Designing a nanobody against a Streptomyces cupin

The target was a cupin from Streptomyces, with the sequence: MTTPAHSPADESADVVSLDVLAQRLLSEAQASTAGRAGRTVAALPGLRATLIALHAGQELAEHQAPGAALLGCLTGWVRLATAEQEWALHQRTLIPIPPEPHRLIADTPAVVMLIVRLT

The starting nanobody, numbered sequentially along its chain, was: QVQLVESGGGLVRPGGSLRLSCAASGSIRDFLALGWYRQAPGKQRELVARIEDDGTTDYADSVKGRFTISRDNAKNAVYLQMNSLKPEDTAVYYCNAVSLVRGHPVYWGQGTQVTVSS

Computed backbone of the complex, before any changes:
Amino acid sequence: MTTPAHSPADESADVVSLDVLAQRLLSEAQASTAGRAGRTVAALPGLRATLIALHAGQELAEHQAPGAALLGCLTGWVRLATAEQEWALHQRTLIPIPPEPHRLIADTPAVVMLIVRLT
Amino acid sequence: QVQLVESGGGLVRPGGSLRLSCAASGSIRDFLALGWYRQAPGKQRELVARIEDDGTTDYADSVKGRFTISRDNAKNAVYLQMNSLKPEDTAVYYCNAVSLVRGHPVYWGQGTQVTVSS
Repeated sequence: MTTPAHSPADESADVVSLDVLAQRLLSEAQASTAGRAGRTVAALPGLRATLIALHAGQELAEHQAPGAALLGCLTGWVRLATAEQEWALHQRTLIPIPPEPHRLIADTPAVVMLIVRLT
Repeated sequence: QVQLVESGGGLVRPGGSLRLSCAASGSIRDFLALGWYRQAPGKQRELVARIEDDGTTDYADSVKGRFTISRDNAKNAVYLQMNSLKPEDTAVYYCNAVSLVRGHPVYWGQGTQVTVSS
């Protein structure tokens, strides 16, 4: 067989403990020379959610305007910056990502969730 | 809509102290967080200290035990007391505010120079 069978409920139906995964990813990011760690937590047709841990001072840049996307913060402090504006996110906050180039800056060790519509 | 003006910078010898002040145009209770960042020549701007609306404080490891952030609601001001200053503390210090309004926009002051040298 070209692909092993998985039950329809195996990975995509499981409840994800974001707190547990966030702590694991923070530890991985602190141990990493890149200073970050990521994990896809949901992959659906047309939609992807990724958890990203960053150590303090890490910056991620996107030079292209994204499609529809949301940025959520689970722990720590991050800033979302465009050419003209900055927004701060702390735990339990969510922002639509502006459709323009942007940077994500971790001011503290932080975990964010990126939810992206796939075209 | 929010203006932040820093003062209190200057030249000080190693081991000395300075107190930075930041005057805000809005109410301090309108801010989710107030903080101080610094930027030395050729380096990235970094968080030094932050005070949240519930009074929680956080400090960079390099300044813990030497710097204290505080605020005075009656004077609409936030302060950074800097003790035991070292040459590596030399930088432009910026006041920073995170608004409580939706979207949590970030505001910066103009900066005040702190120079620690003999």

All structures and changes in binding described here were computed, and none was measured in the lab.

The first mutant carried D58Y in CDR2. Judged against the starting design, its predicted hold on the target was firmer. The start had no reliable binding pose, whereas the mutant settled with Tyr58 against Thr108 in a target loop. The new contact may have helped, as may the removal of a negative charge near the target's Asp107. This mutant became the reference, the best design so far and the base for further swaps.

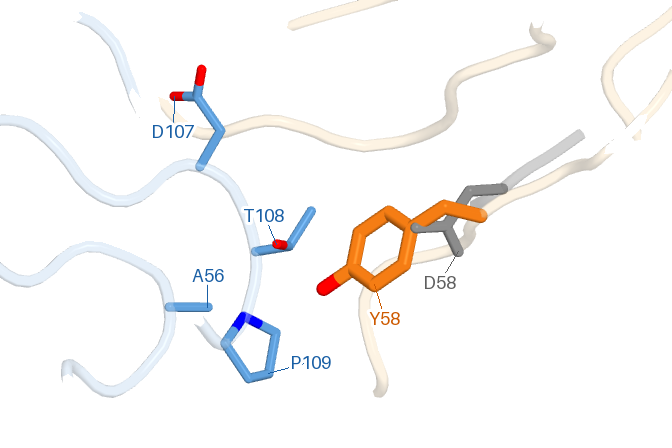
The D58Y swap, with the old side chain in gray, the new one in orange and target residues Ala56, Asp107, Thr108 and Pro109 in blue. Throughout, dashed lines are the polar contacts of just the one model drawn; the description keeps to bonds found in a majority of the models.

In silico, R50L in CDR2 left affinity about where it was, and the reference stayed. Arg50 had rested against the target's loop residue Trp77, and leucine did likewise. This suggested that arginine's hydrocarbon stem mattered more here than its charge.

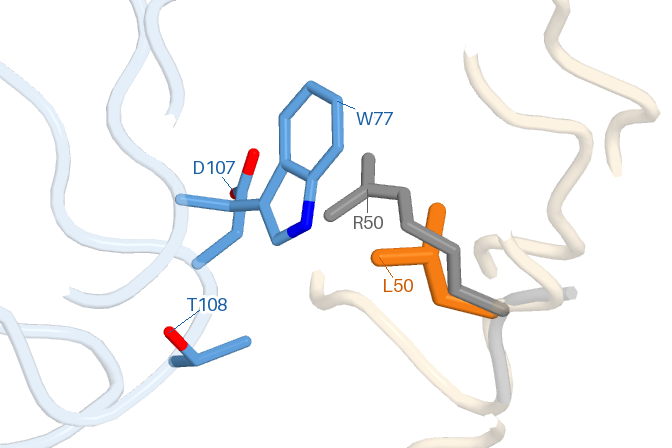
R50L with target residues Trp77, Asp107 and Thr108.

The predicted affinity of the R50I mutant came out behind the reference. Where Arg50 had met the target's Trp77, there was now no dependable pose to inspect. Since leucine had been tolerated, shape was the likelier problem: isoleucine branches closer to the backbone and may have fitted poorly. Arg50 was kept.

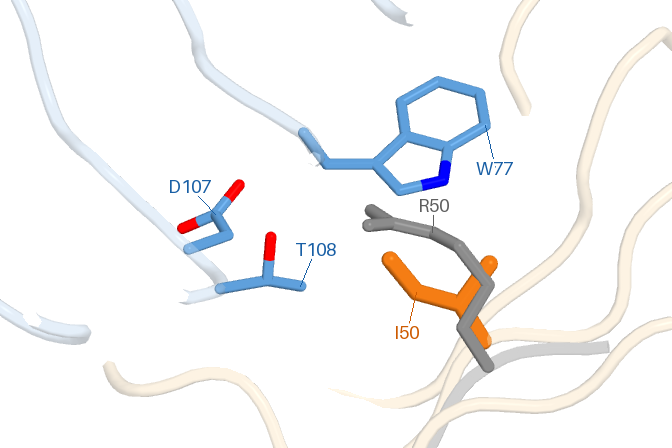
R50I with target residues Trp77, Asp107 and Thr108.

With L32Y/Y58D, modelled binding weakened sharply, and the pair was dropped. In the reference, Leu32 of CDR1 lay against the target's Trp77 and His90, and Tyr58 against its Thr108, but the mutant could not be placed with confidence. Restoring Asp58 undid the earlier gain and might have been enough to explain the loss, so the effect of Tyr32 remained unknown.

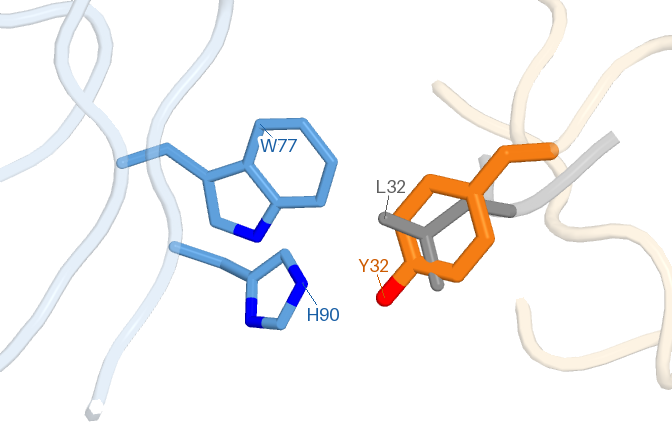
L32Y with target residues Trp77 and His90.

Judged against the reference, the V101I mutant's computed hold was neither firmer nor looser. Neither valine nor isoleucine kept up a contact with the target from this CDR3 position, so the extra carbon apparently had nothing to act on. Val101 stayed.

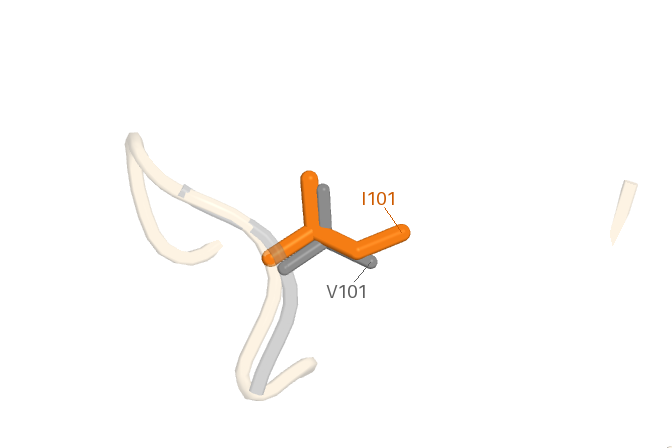
V101I, with no target residue near enough to draw.

In silico, P105K in CDR3 raised affinity greatly. Pro105 had only grazed the target's Glu86, and lysine merely brushed its Gln85, Glu86 and Trp87. The clearer gains were next door: the binder's His104 acquired a hydrogen bond to the backbone of target Ala88, and its Val106 came to rest on target Arg79. Proline restricts the backbone and lacks an amide hydrogen, so removing it plausibly let CDR3 lie better along the target strand running from Glu86 to Ala88. The mutant became the reference.

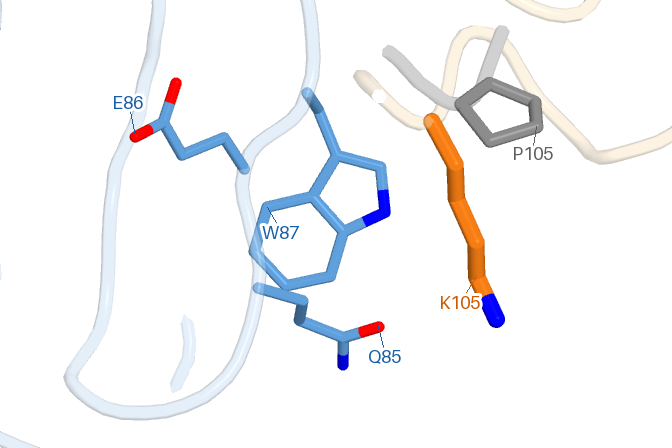
P105K with target residues Gln85, Glu86 and Trp87.

The predicted affinity of the L32I mutant came out even with the new reference. Leu32 had packed against the target's Trp77, while isoleucine made only glancing contact with Trp77 and His90. A similar hydrophobic side chain seemed adequate despite the lighter touch, and Leu32 was retained.

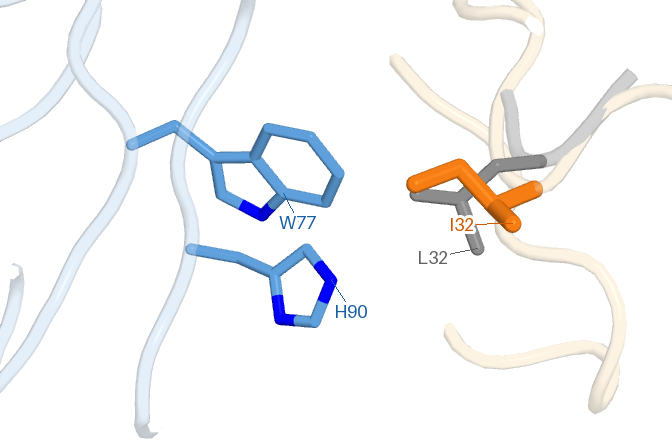
L32I with target residues Trp77 and His90.

With K105V, computed binding held steady, and Lys105 stayed. Valine leaned on the target's Gln85, replacing lysine's faint contacts with Gln85, Glu86 and Trp87. That a short, neutral residue served as well as a long, charged one supported the idea that the earlier gain came from losing proline.

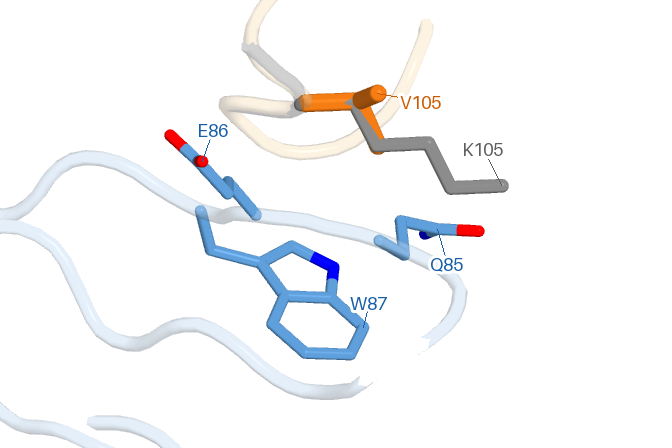
K105V with target residues Gln85, Glu86 and Trp87.

Compared with the reference, the G103W mutant's predicted hold was far looser, and it was set aside. Glycine and tryptophan at this CDR3 position both just skimmed the target's Trp87, so the contacts did not explain the loss. The bulky ring may have disturbed the shape of the binder's loop.

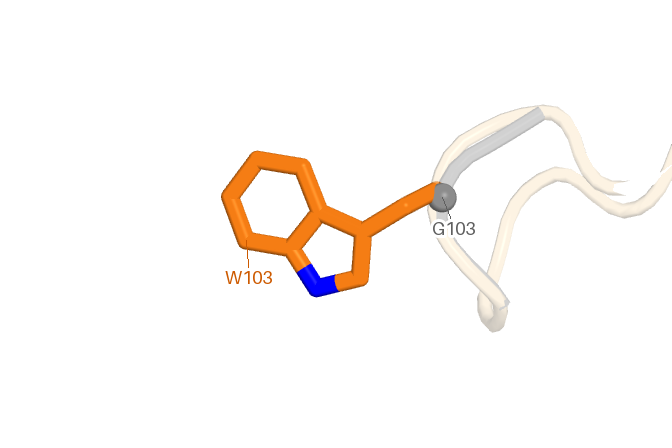
G103W, with no target residue near enough to draw.

In silico, A33G/Y58W lowered affinity steeply, and neither swap was kept. Ala33 in CDR1 had sat against the target's Trp77, a contact that glycine could not maintain, while Trp58 met the target's Thr108 as tyrosine had. The missing methyl group and a more flexible CDR1 were plausible causes, but their effect could not be separated from that of the larger ring at position 58.

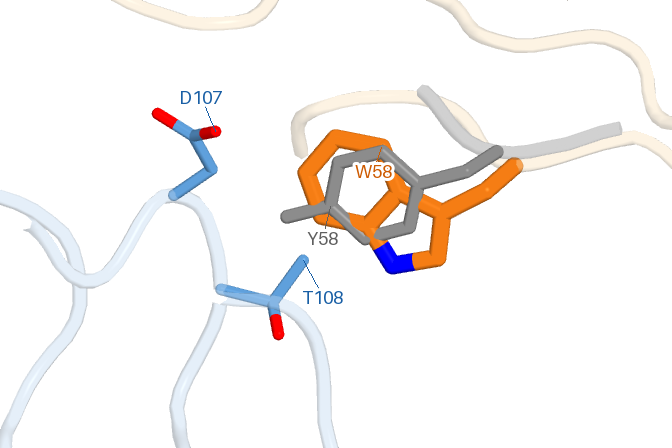
Y58W with target residues Asp107 and Thr108.

The modelled affinity of the E52F mutant came out behind the reference. Glu52 in CDR2 had both packed against the target's Trp77 and hydrogen-bonded to it, and phenylalanine kept only the packing. The surroundings shifted too: the binder's Leu32 lost its packing on Trp77, while its Val98 settled on that ring and its Lys105 on target Gln85. The additions apparently did not repay the lost hydrogen bond or the altered fit around the tryptophan. Glu52 remained.

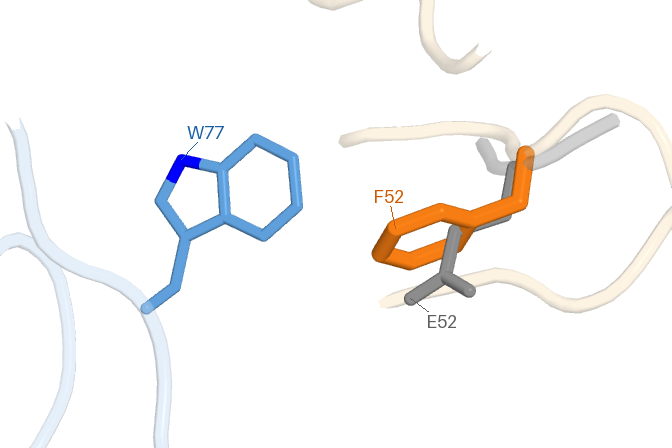
E52F with target residue Trp77.

With Y58H/H104I, predicted binding weakened greatly, and the reference stood. Tyr58 had lain against the target's Thr108, while His104 had paired backbone to backbone with its Ala88 and also hydrogen-bonded to that backbone through the side chain. The mutant yielded no trustworthy pose. Isoleucine's side chain cannot form hydrogen bonds, which offered one explanation, though either swap could have contributed.

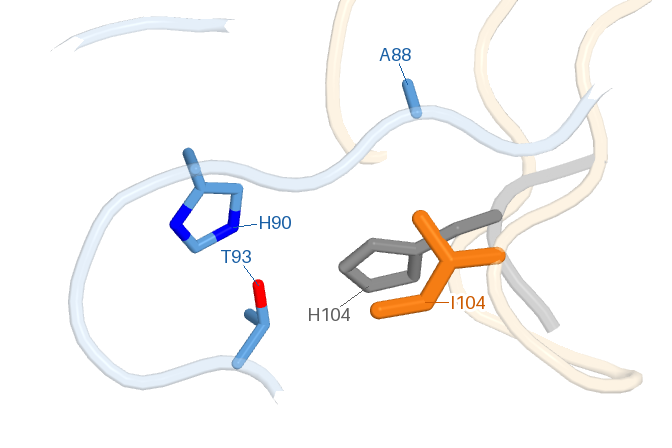
H104I with target residues Ala88, His90 and Thr93.

Judged against the reference, the Y58S/H104N mutant's computed hold was firmer, and it became the new reference. Asn104 preserved histidine's hydrogen bonding to the backbone of target Ala88, a role that suits a compact amide. Ser58, however, had no lasting contact to replace tyrosine's with target Thr108, and the binder's Glu52 lost its hydrogen bond to target Trp77. The contacts therefore did not account for the gain, and neither swap could be credited alone. The result did show that the ring at position 58 and the Glu52 hydrogen bond were dispensable in this setting, suggesting that D58Y had helped mainly by removing aspartate.

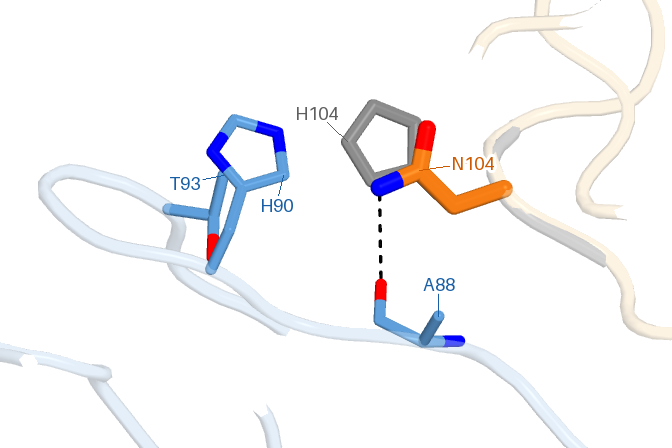
H104N with target residues Ala88, His90 and Thr93.

In silico, V106K in CDR3 cut affinity severely and was discarded. Val106 had nestled among the target's Arg79, Glu86, Trp87 and Ala88, with its backbone hydrogen-bonded to that of Glu86. With lysine, no convincing complex emerged. A long, positive side chain was probably a poor match for a snug site beside an arginine.

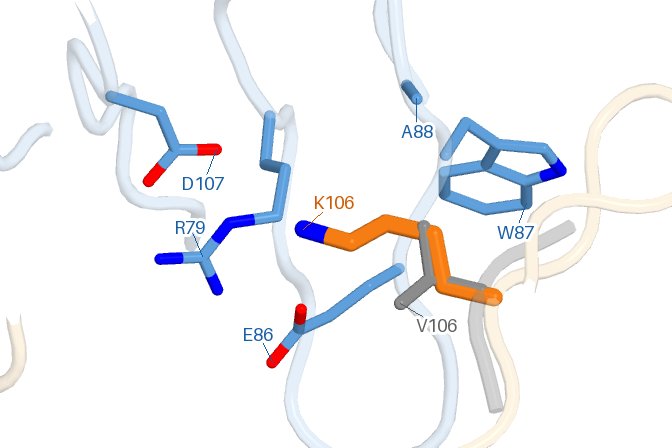
V106K laid onto the earlier design's pose, with target residues Arg79, Glu86, Trp87, Ala88 and Asp107.

The predicted affinity of the V106A mutant came out far behind the reference. Alanine kept the backbone hydrogen bond and packing with the target's Glu86, but no longer reached its Arg79, Trp87 or Ala88. Backbone pairing alone thus seemed insufficient without a side chain large enough to fill the site. Val106 was kept.

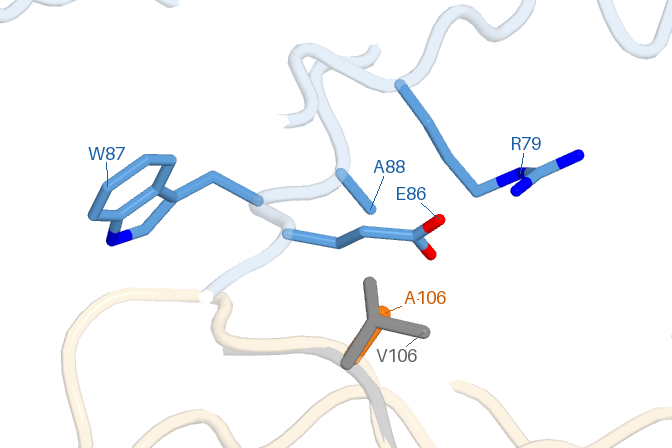
V106A with target residues Arg79, Glu86, Trp87 and Ala88.

With V98M in CDR3, modelled binding fell a long way. Val98 had rested on the target's Ala88, and the mutant had no well-defined pose. Methionine may have been too long for the space, or less able than valine to support an extended backbone. Val98 stayed.

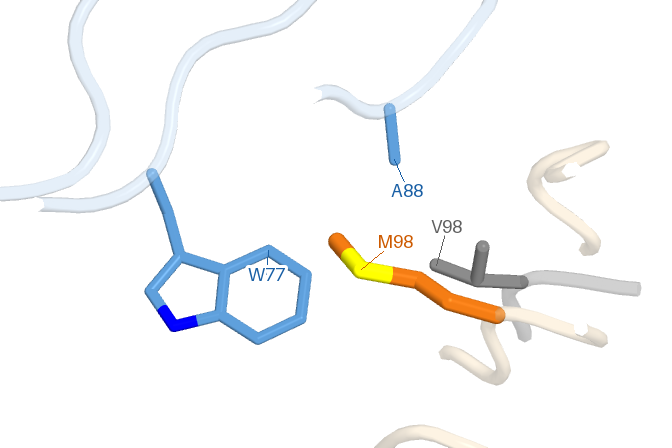
V98M with target residues Trp77 and Ala88.

Set beside the reference, the L32G/A33Y mutant's predicted hold was looser, and it was not carried forward. Gly32 gave up leucine's contacts with the target's Trp77 and His90. Tyr33 reached both, where alanine had met only Trp77, but the binder's Glu52 no longer packed against that tryptophan. Moving the bulk along CDR1 seemed an imperfect substitute, although the share of each swap was unresolved.

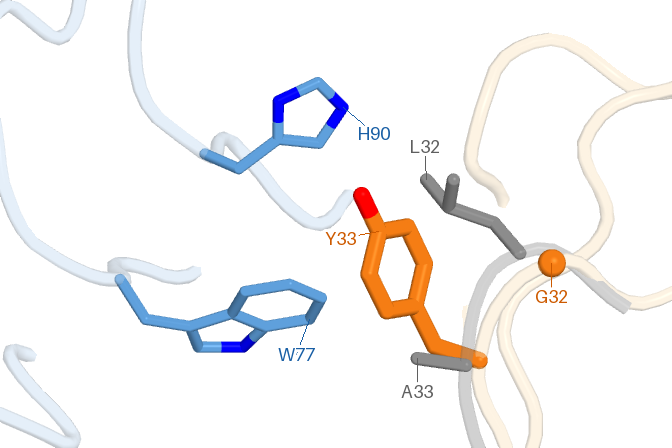
L32G/A33Y with target residues Trp77 and His90.

In silico, G103N made no appreciable difference to affinity, and Gly103 remained. Asparagine, like glycine, only grazed the target's Trp87. The position evidently did not require glycine, which made bulk the likelier reason for the loss with tryptophan.

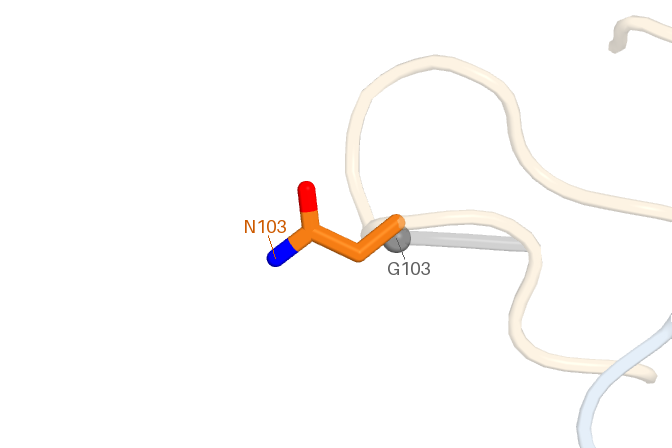
G103N, with no target residue near enough to draw.

The best design overall carried D58S/H104N/P105K. It had a confidently modelled interface and was predicted to bind far better than the start. Its sequence was: QVQLVESGGGLVRPGGSLRLSCAASGSIRDFLALGWYRQAPGKQRELVARIEDDGTTSYADSVKGRFTISRDNAKNAVYLQMNSLKPEDTAVYYCNAVSLVRGNKVYWGQGTQVTVSS

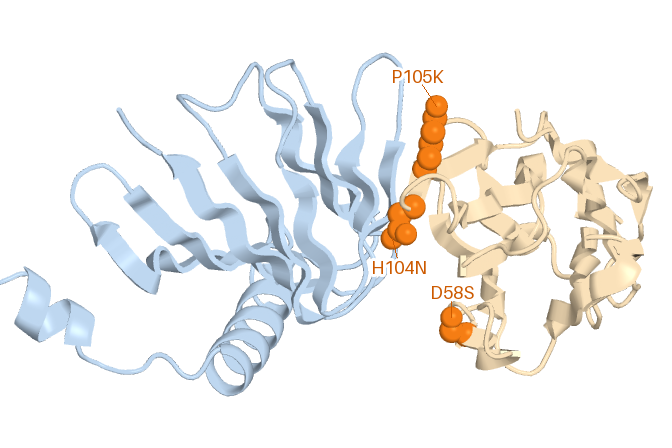
The whole final complex, with the target in pale blue, the binder in pale orange and the side chains that differ from the start as orange spheres.

Taken together, the predictions favored a binder whose CDR3 paired with the target strand from Glu86 to Ala88. Binder position 106 called for a compact hydrophobic side chain, with valine far ahead of alanine or lysine, and position 98 likewise preferred valine to methionine. Position 104 was served by a hydrogen-bonding residue, asparagine or histidine. Position 105 accepted lysine or valine, and in the final design Lys105 hydrogen-bonded to target Gln85.

The favored design also surrounded the target's Trp77 with Leu32, Ala33, Arg50 and Glu52, and isoleucine at 32 or leucine at 50 had done about as well. Its framework contributed through Tyr37 and Leu47 at target Asp107, and through Trp108 at target Arg79 and Glu86, although these positions were never varied. Binder position 58 needed no steady contact, and serine sufficed alongside Asn104.

The predictions argued against giving the binder aspartate at 58, proline at 105, isoleucine at 50, phenylalanine at 52 or tryptophan at 103. Glycine at 32 or 33 and isoleucine at 104 also looked unfavorable, with less certainty because each was tried only alongside another swap.